# A nanobody against an AlpA family phage regulatory protein

A tryptophan set among glutamates marks the site on this target, an AlpA family phage regulatory protein. It lies on an acidic helix, next to a loop carrying lysine, phenylalanine and proline.

Target sequence: MTQSHSQSKKLIPGTEVTSIVGFGRTKLNLLVKAGKFPQPIRFSQNFIRWDLEEVEAWIEEQKATRV

Starting nanobody (VHH): QVQLQESGGGLVQPGGSLRLSCAASGFTIDDNMMYWVRQAPEKGLEWVSTILRHTNKAYYKDSVKGRFTVSRDNAKNTLYLQMNSLKPEDAAQYYCAKNKNYYPYMIRTVEGLDYRGQGTQVTVSS

The two are predicted to dock like this:
Amino acid sequence: MTQSHSQSKKLIPGTEVTSIVGFGRTKLNLLVKAGKFPQPIRFSQNFIRWDLEEVEAWIEEQKATRV
Amino acid sequence: QVQLQESGGGLVQPGGSLRLSCAASGFTIDDNMMYWVRQAPEKGLEWVSTILRHTNKAYYKDSVKGRFTVSRDNAKNTLYLQMNSLKPEDAAQYYCAKNKNYYPYMIRTVEGLDYRGQGTQVTVSS
């Protein structure tokens, strides 16, 4: 049973995403464009965030498909 | 060609249970994020749950957490939604769904779900 401990910090910047997933911004951008990574939320030209829950879900999915 | 067919709907009393099925053909359910969405009369489409590829990890709308469980049977290429403790607000036409290949990766969405079946009706009342 999951408690809602992290609800106060749900949106993260691209620099935090790259730190969590372990690859750089270029690969992140390619995966987003290809529909292979969570879609970011664009608030303005230079203000882009990702939903942390979706990034964590994506990681779970990748763990399940590793050889 | 991609086809989805929902079944298992019906009339139940509040507190009752139903198990919906979604038979799929033309693609492998385990290789796709699969969604359950619903639509009540004169209302828009509402996201219910999503199950991730290659795993049993699933996400649910807050109002159905603990009552609904999504699962799949890969041998039958079929997606299920077990609905327990049904409430009148759960009454709706239920659809299983998937997106096309190029749609952005999103969990809590009703947009871009280009493939859906005809749906199955769930009615909750005495």

Numbering runs sequentially along each chain, without an antibody scheme. Every structure and effect on binding here is a computed estimate, presumably sensible but never measured. The starting nanobody has no reliably predicted position on the target, and each round modifies the best design so far.

## Round 1: M106N

M106N, in CDR3, leaves the ranking about where it was and is not kept. Neither version can be placed with confidence, so there are no contacts to interpret.

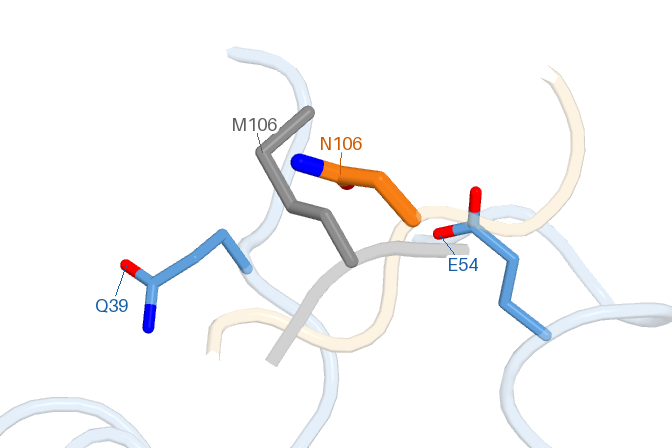
M106N near target Q39 and E54, with the old side chain gray, the new one orange and target residues blue. In every panel, a dashed line is a polar contact in that particular model; the text follows the consensus of the predictions, so the two can differ.

## Round 2: L52G+R53K

The CDR2 pair L52G+R53K ranks lower, so the starting design stays. It removes a hydrophobic side chain and exchanges one positive residue for another, but the pose remains uncertain and the two effects cannot be separated.

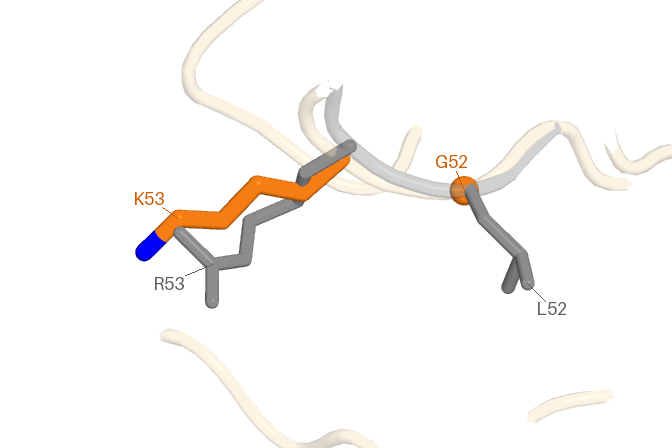
L52G+R53K, with the old binder laid onto the new pose.

## Round 3: R53S+I107L

R53S+I107L is predicted to bind more tightly, and both substitutions are carried forward. A credible pose now appears along the helix. In CDR2, S53 makes side-chain and backbone hydrogen bonds to target E61. In CDR3, L107 rests against target E53, E54 and A57, its backbone hydrogen-bonding to E54. Either substitution, or both, could be responsible.

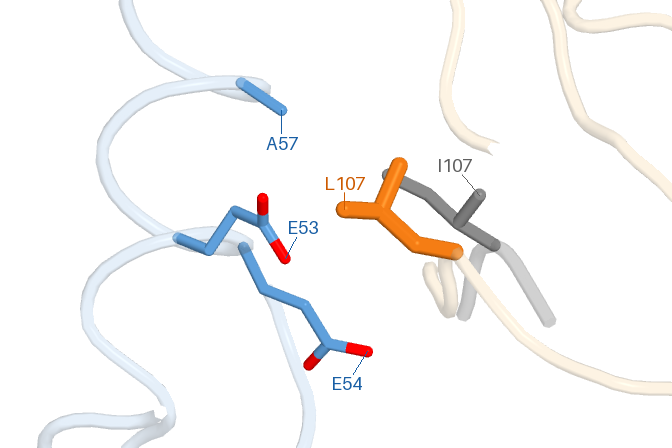
I107L beside target E53, E54 and A57.

## Round 4: M106R

M106R ranks higher and is kept. The CDR3 methionine only grazes target E54, whereas arginine forms a salt bridge with it, lies against target Q39 and hydrogen-bonds to that residue's backbone. The gain may come from these polar contacts or simply from a larger side chain.

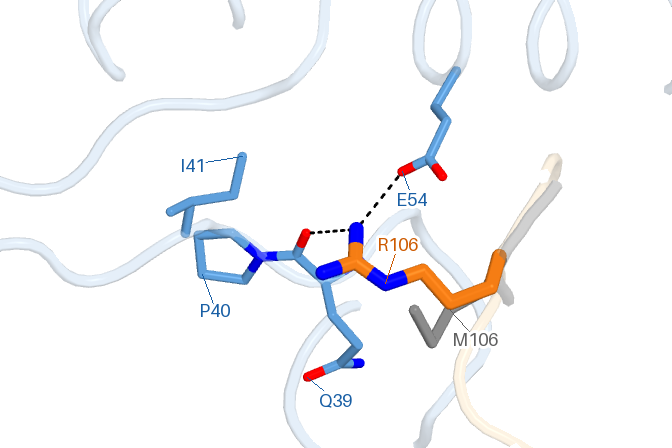
M106R with target Q39, P40, I41 and E54.

## Round 5: H54G

H54G is predicted to be harmful and is dropped. The CDR2 histidine sits against target A64 and T65 at the end of the helix, while glycine manages only a glancing contact with A64. Losing the ring's packing is the likely cost, though added loop flexibility could contribute.

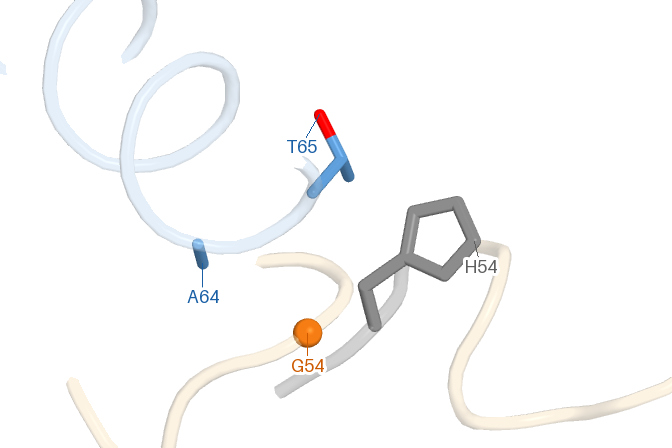
H54G beside target A64 and T65.

## Round 6: N56G

With N56G the design ranks lower, so asparagine stays. This CDR2 residue has no persistent target contact, and glycine just brushes target E61.

The changes lie nearby. Binder H54 and T55 gain backbone hydrogen bonds to E61, and T55 meets target E60, but binder M33 loses its packing against E61, and binder L52 and Y59 lose theirs against target A57. Asparagine may therefore help by shaping the loop.

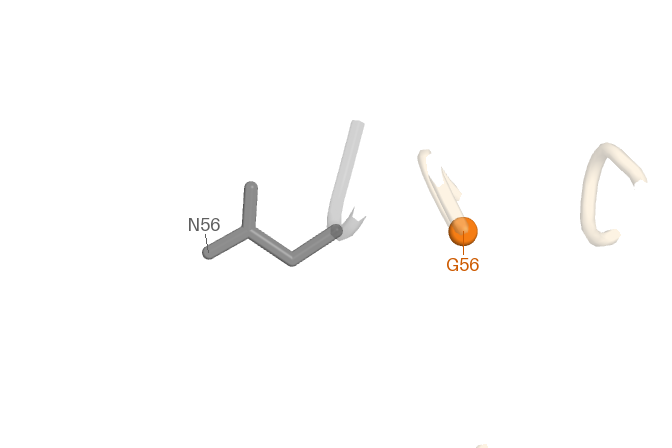
N56G in the binder.

## Round 7: M33R

M33R, in CDR1, is predicted to be helpful and joins the best design so far. Arginine keeps methionine's packing against target E61 and adds a salt bridge, plausibly the source of the gain.

CDR3 adjusts too. Y105 gives up its contacts with E61 and its hydrogen bond to the backbone of target W58, and gains packing against target K36. Binder R106 now also leans on target E54.

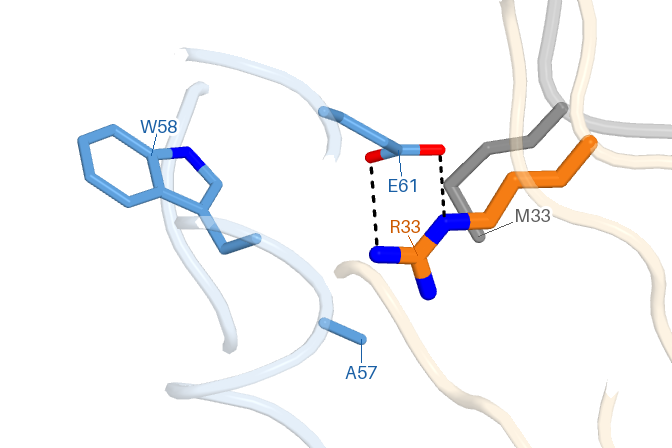
M33R with target A57, W58 and E61.

## Round 8: R33Y

R33Y is predicted to bind more weakly, and arginine remains. Tyrosine still lies against target E61 but offers a neutral hydrogen bond in place of the salt bridge. That glutamate also loses packing from binder L52 and the backbone hydrogen bond from binder S53. With methionine and tyrosine both behind arginine, positive charge seems to matter here.

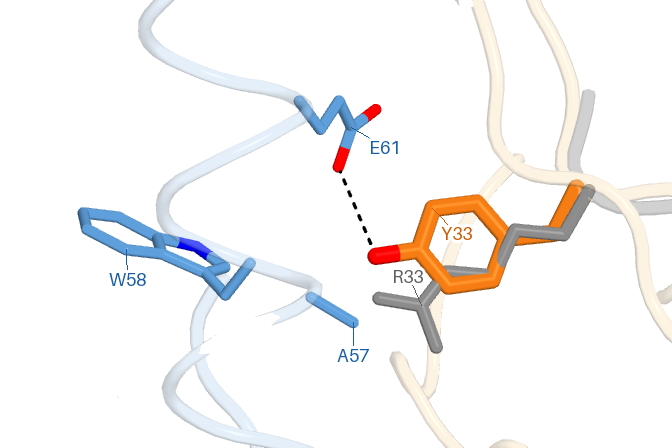
R33Y with target A57, W58 and E61.

## Round 9: S53R

S53R ranks about the same, so serine stays. The restored arginine keeps the backbone hydrogen bond to target E61 and adds packing and a salt bridge. Perhaps a second positive charge offers little when binder R33 already pairs with that glutamate.

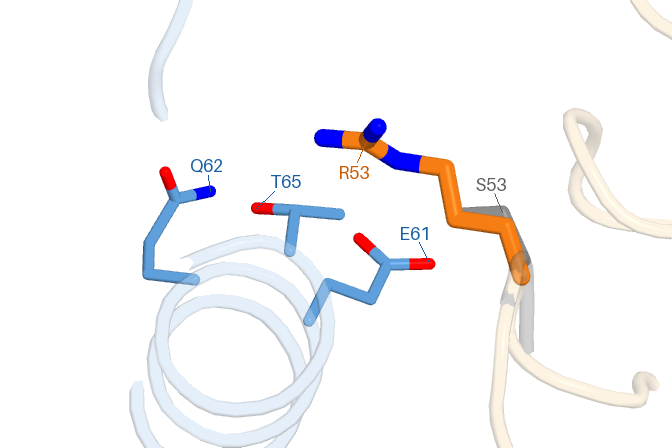
S53R near target E61, Q62 and T65.

## Round 10: R108D

The CDR3 charge reversal R108D ranks lower and is discarded. Arginine forms a salt bridge with target E53, despite sitting near the positive target K9. Aspartate loses that bridge and brings negative charge close to target E54, while binder R106 loses its packing against target Q39 and E54. The acidic helix appears to matter more here than the lysine.

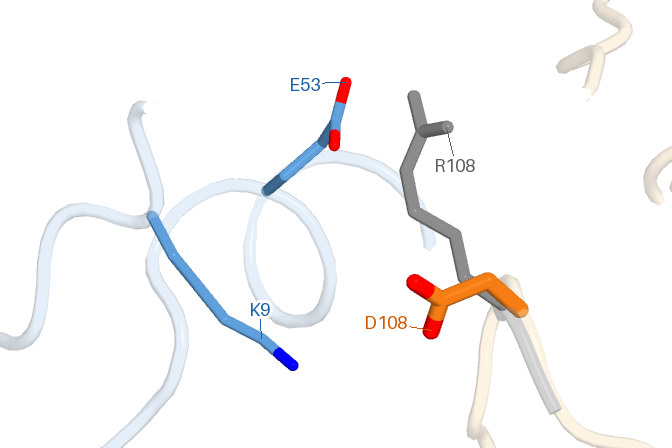
R108D with target K9 and E53.

## Round 11: S53H

S53H is predicted to be harmless but brings no advantage, and is not kept. Histidine trades serine's side-chain hydrogen bond to target E61 for packing, and binder R106 loses its packing against target E54. Serine, arginine and histidine all keep the backbone hydrogen bond to E61, which may explain this position's tolerance.

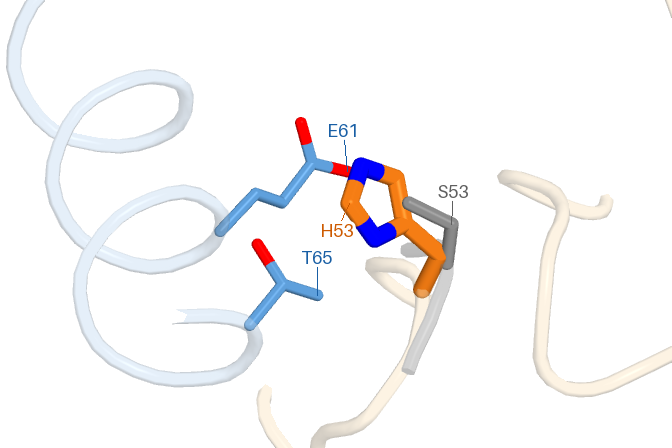
S53H beside target E61 and T65.

## Round 12: R33E+Y59M

R33E+Y59M ranks far lower and is rejected. The nanobody can no longer be placed reliably. Beforehand, binder R33 pairs with target E61, and Y59 in CDR2 covers target E53 and A57. A glutamate facing E61 would be expected to repel it, but losing the aromatic ring may also hurt, and this round cannot divide the blame.

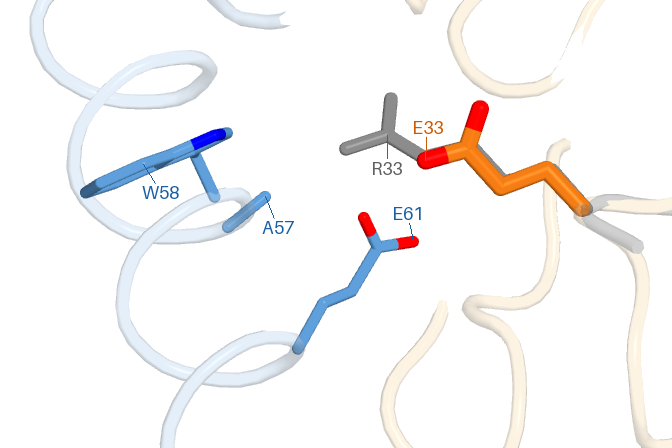
R33E with target A57, W58 and E61.

## Round 13: Y105P

Y105P makes little difference to the ranking, and tyrosine is retained. Its ring lies against target K36, F37, P38 and W58, whereas proline makes no lasting contact. Binder R106 gains a hydrogen bond to the backbone of target P40 and loses packing against target E54. The contacts do not explain why so much packing is dispensable.

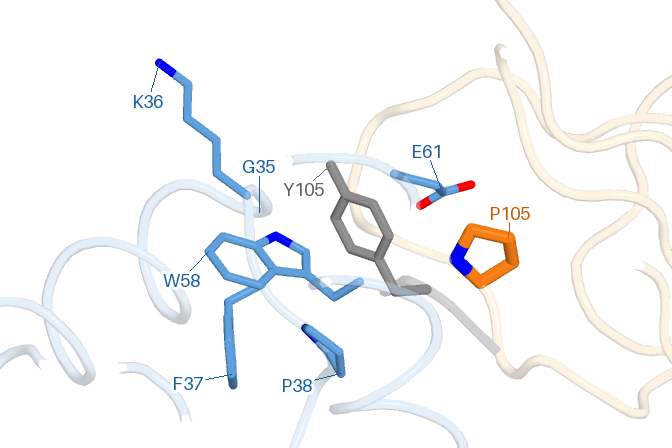
Y105P with target G35, K36, F37, P38, W58 and E61.

## Round 14: D114I

D114I is predicted to be neutral and is not adopted. Neither side chain at this CDR3 position holds a contact with the target, which is consistent with the lack of effect.

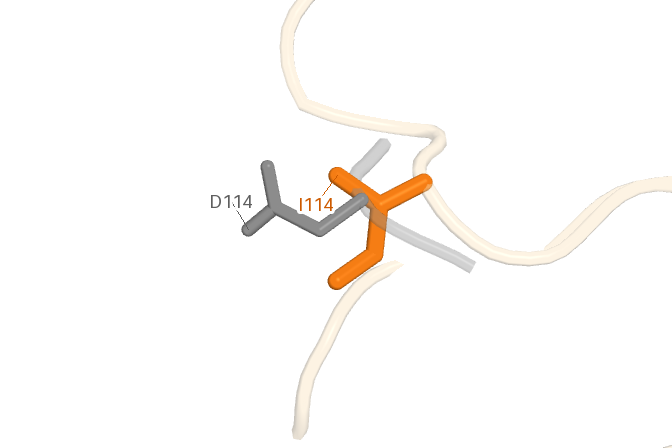
D114I in the binder.

## Round 15: R106W

R106W ranks roughly level with the best design so far, which keeps arginine. Tryptophan only skims target E54, giving up the salt bridge and the contacts with target Q39. Those interactions thus look less necessary than round 4 might suggest. Both residues are larger than methionine, but the contacts do not account for the tie.

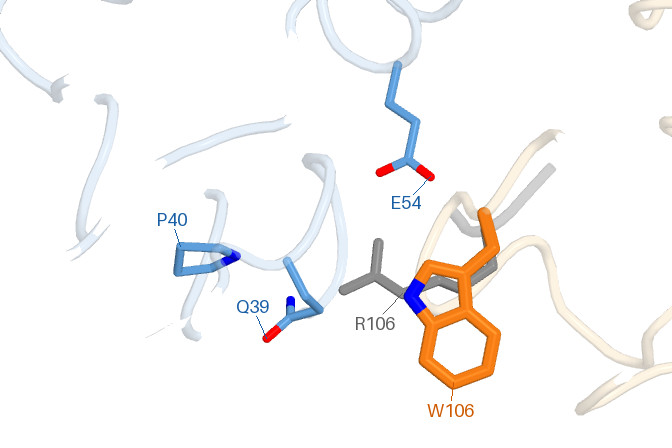
R106W near target Q39, P40 and E54.

## Round 16: P104F

P104F is predicted to bind more tightly and is kept. The CDR3 proline touches target Q39 and shares a backbone-to-backbone hydrogen bond with it, yet phenylalanine finds no stable partner. Binder Y103 gains packing against target K36, while binder R106 loses its packing against Q39. The benefit may be indirect, with the loop settling differently once proline's constraint is gone.

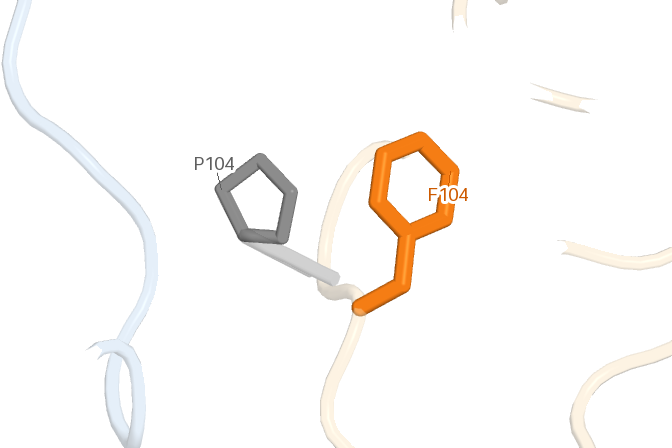
P104F, with the old binder laid onto the new pose.

## Round 17: Y102P

Y102P ranks lower and is set aside. The CDR3 tyrosine has no consistent target contact, and proline scarcely reaches target G35, but the pose shifts. Binder Y103 leaves target K36 for target K33 and A34, and binder Y105 regains its hydrogen bond to the backbone of target W58. Proline may force a less favorable loop shape.

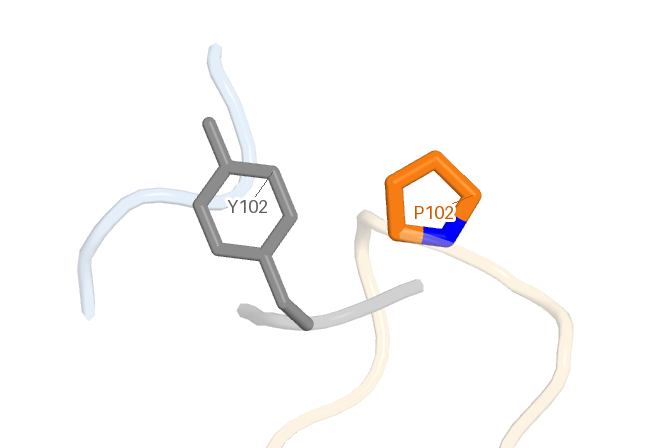
Y102P, with the old binder laid onto the new pose.

## The resulting design: M33R+R53S+P104F+M106R+I107L

The best design overall comes from round 16. It ranks far higher than the start, although confidence in its predicted interface is only moderate.

Final sequence: QVQLQESGGGLVQPGGSLRLSCAASGFTIDDNRMYWVRQAPEKGLEWVSTILSHTNKAYYKDSVKGRFTVSRDNAKNTLYLQMNSLKPEDAAQYYCAKNKNYYFYRLRTVEGLDYRGQGTQVTVSS

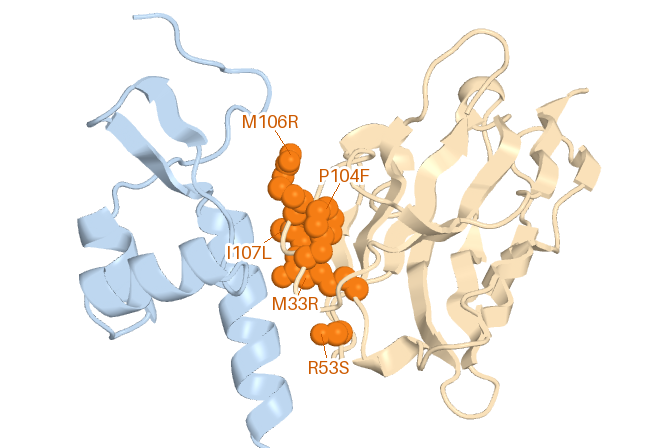
The whole final complex, with the target pale blue, the binder pale orange and side chains that differ from the start as orange spheres.

## What this target wants from a binder

The predictions favor positive side chains facing the acidic helix, most clearly binder R33 at target E61 and binder R108 at target E53. Binder R106 pairs with target E54, though tryptophan serves about equally well.

Hydrophobic and ring side chains supply the packing around these charges. Binder L52, Y59 and L107 surround target A57, although none is tested alone, and binder H54, against target T65, is preferred to glycine. Binder position 53 bonds to target E61 through its backbone and accepts serine, arginine or histidine.

Binder Y103 and Y105 cover the target loop from G35 to P38, but the ring at 105 appears optional. Nearby in CDR3, the predictions favor aromatic residues over proline at 102 and 104, probably for loop shape. They argue against glycine at binder positions 54 and 56, and against negative charge at binder position 108 and probably 33.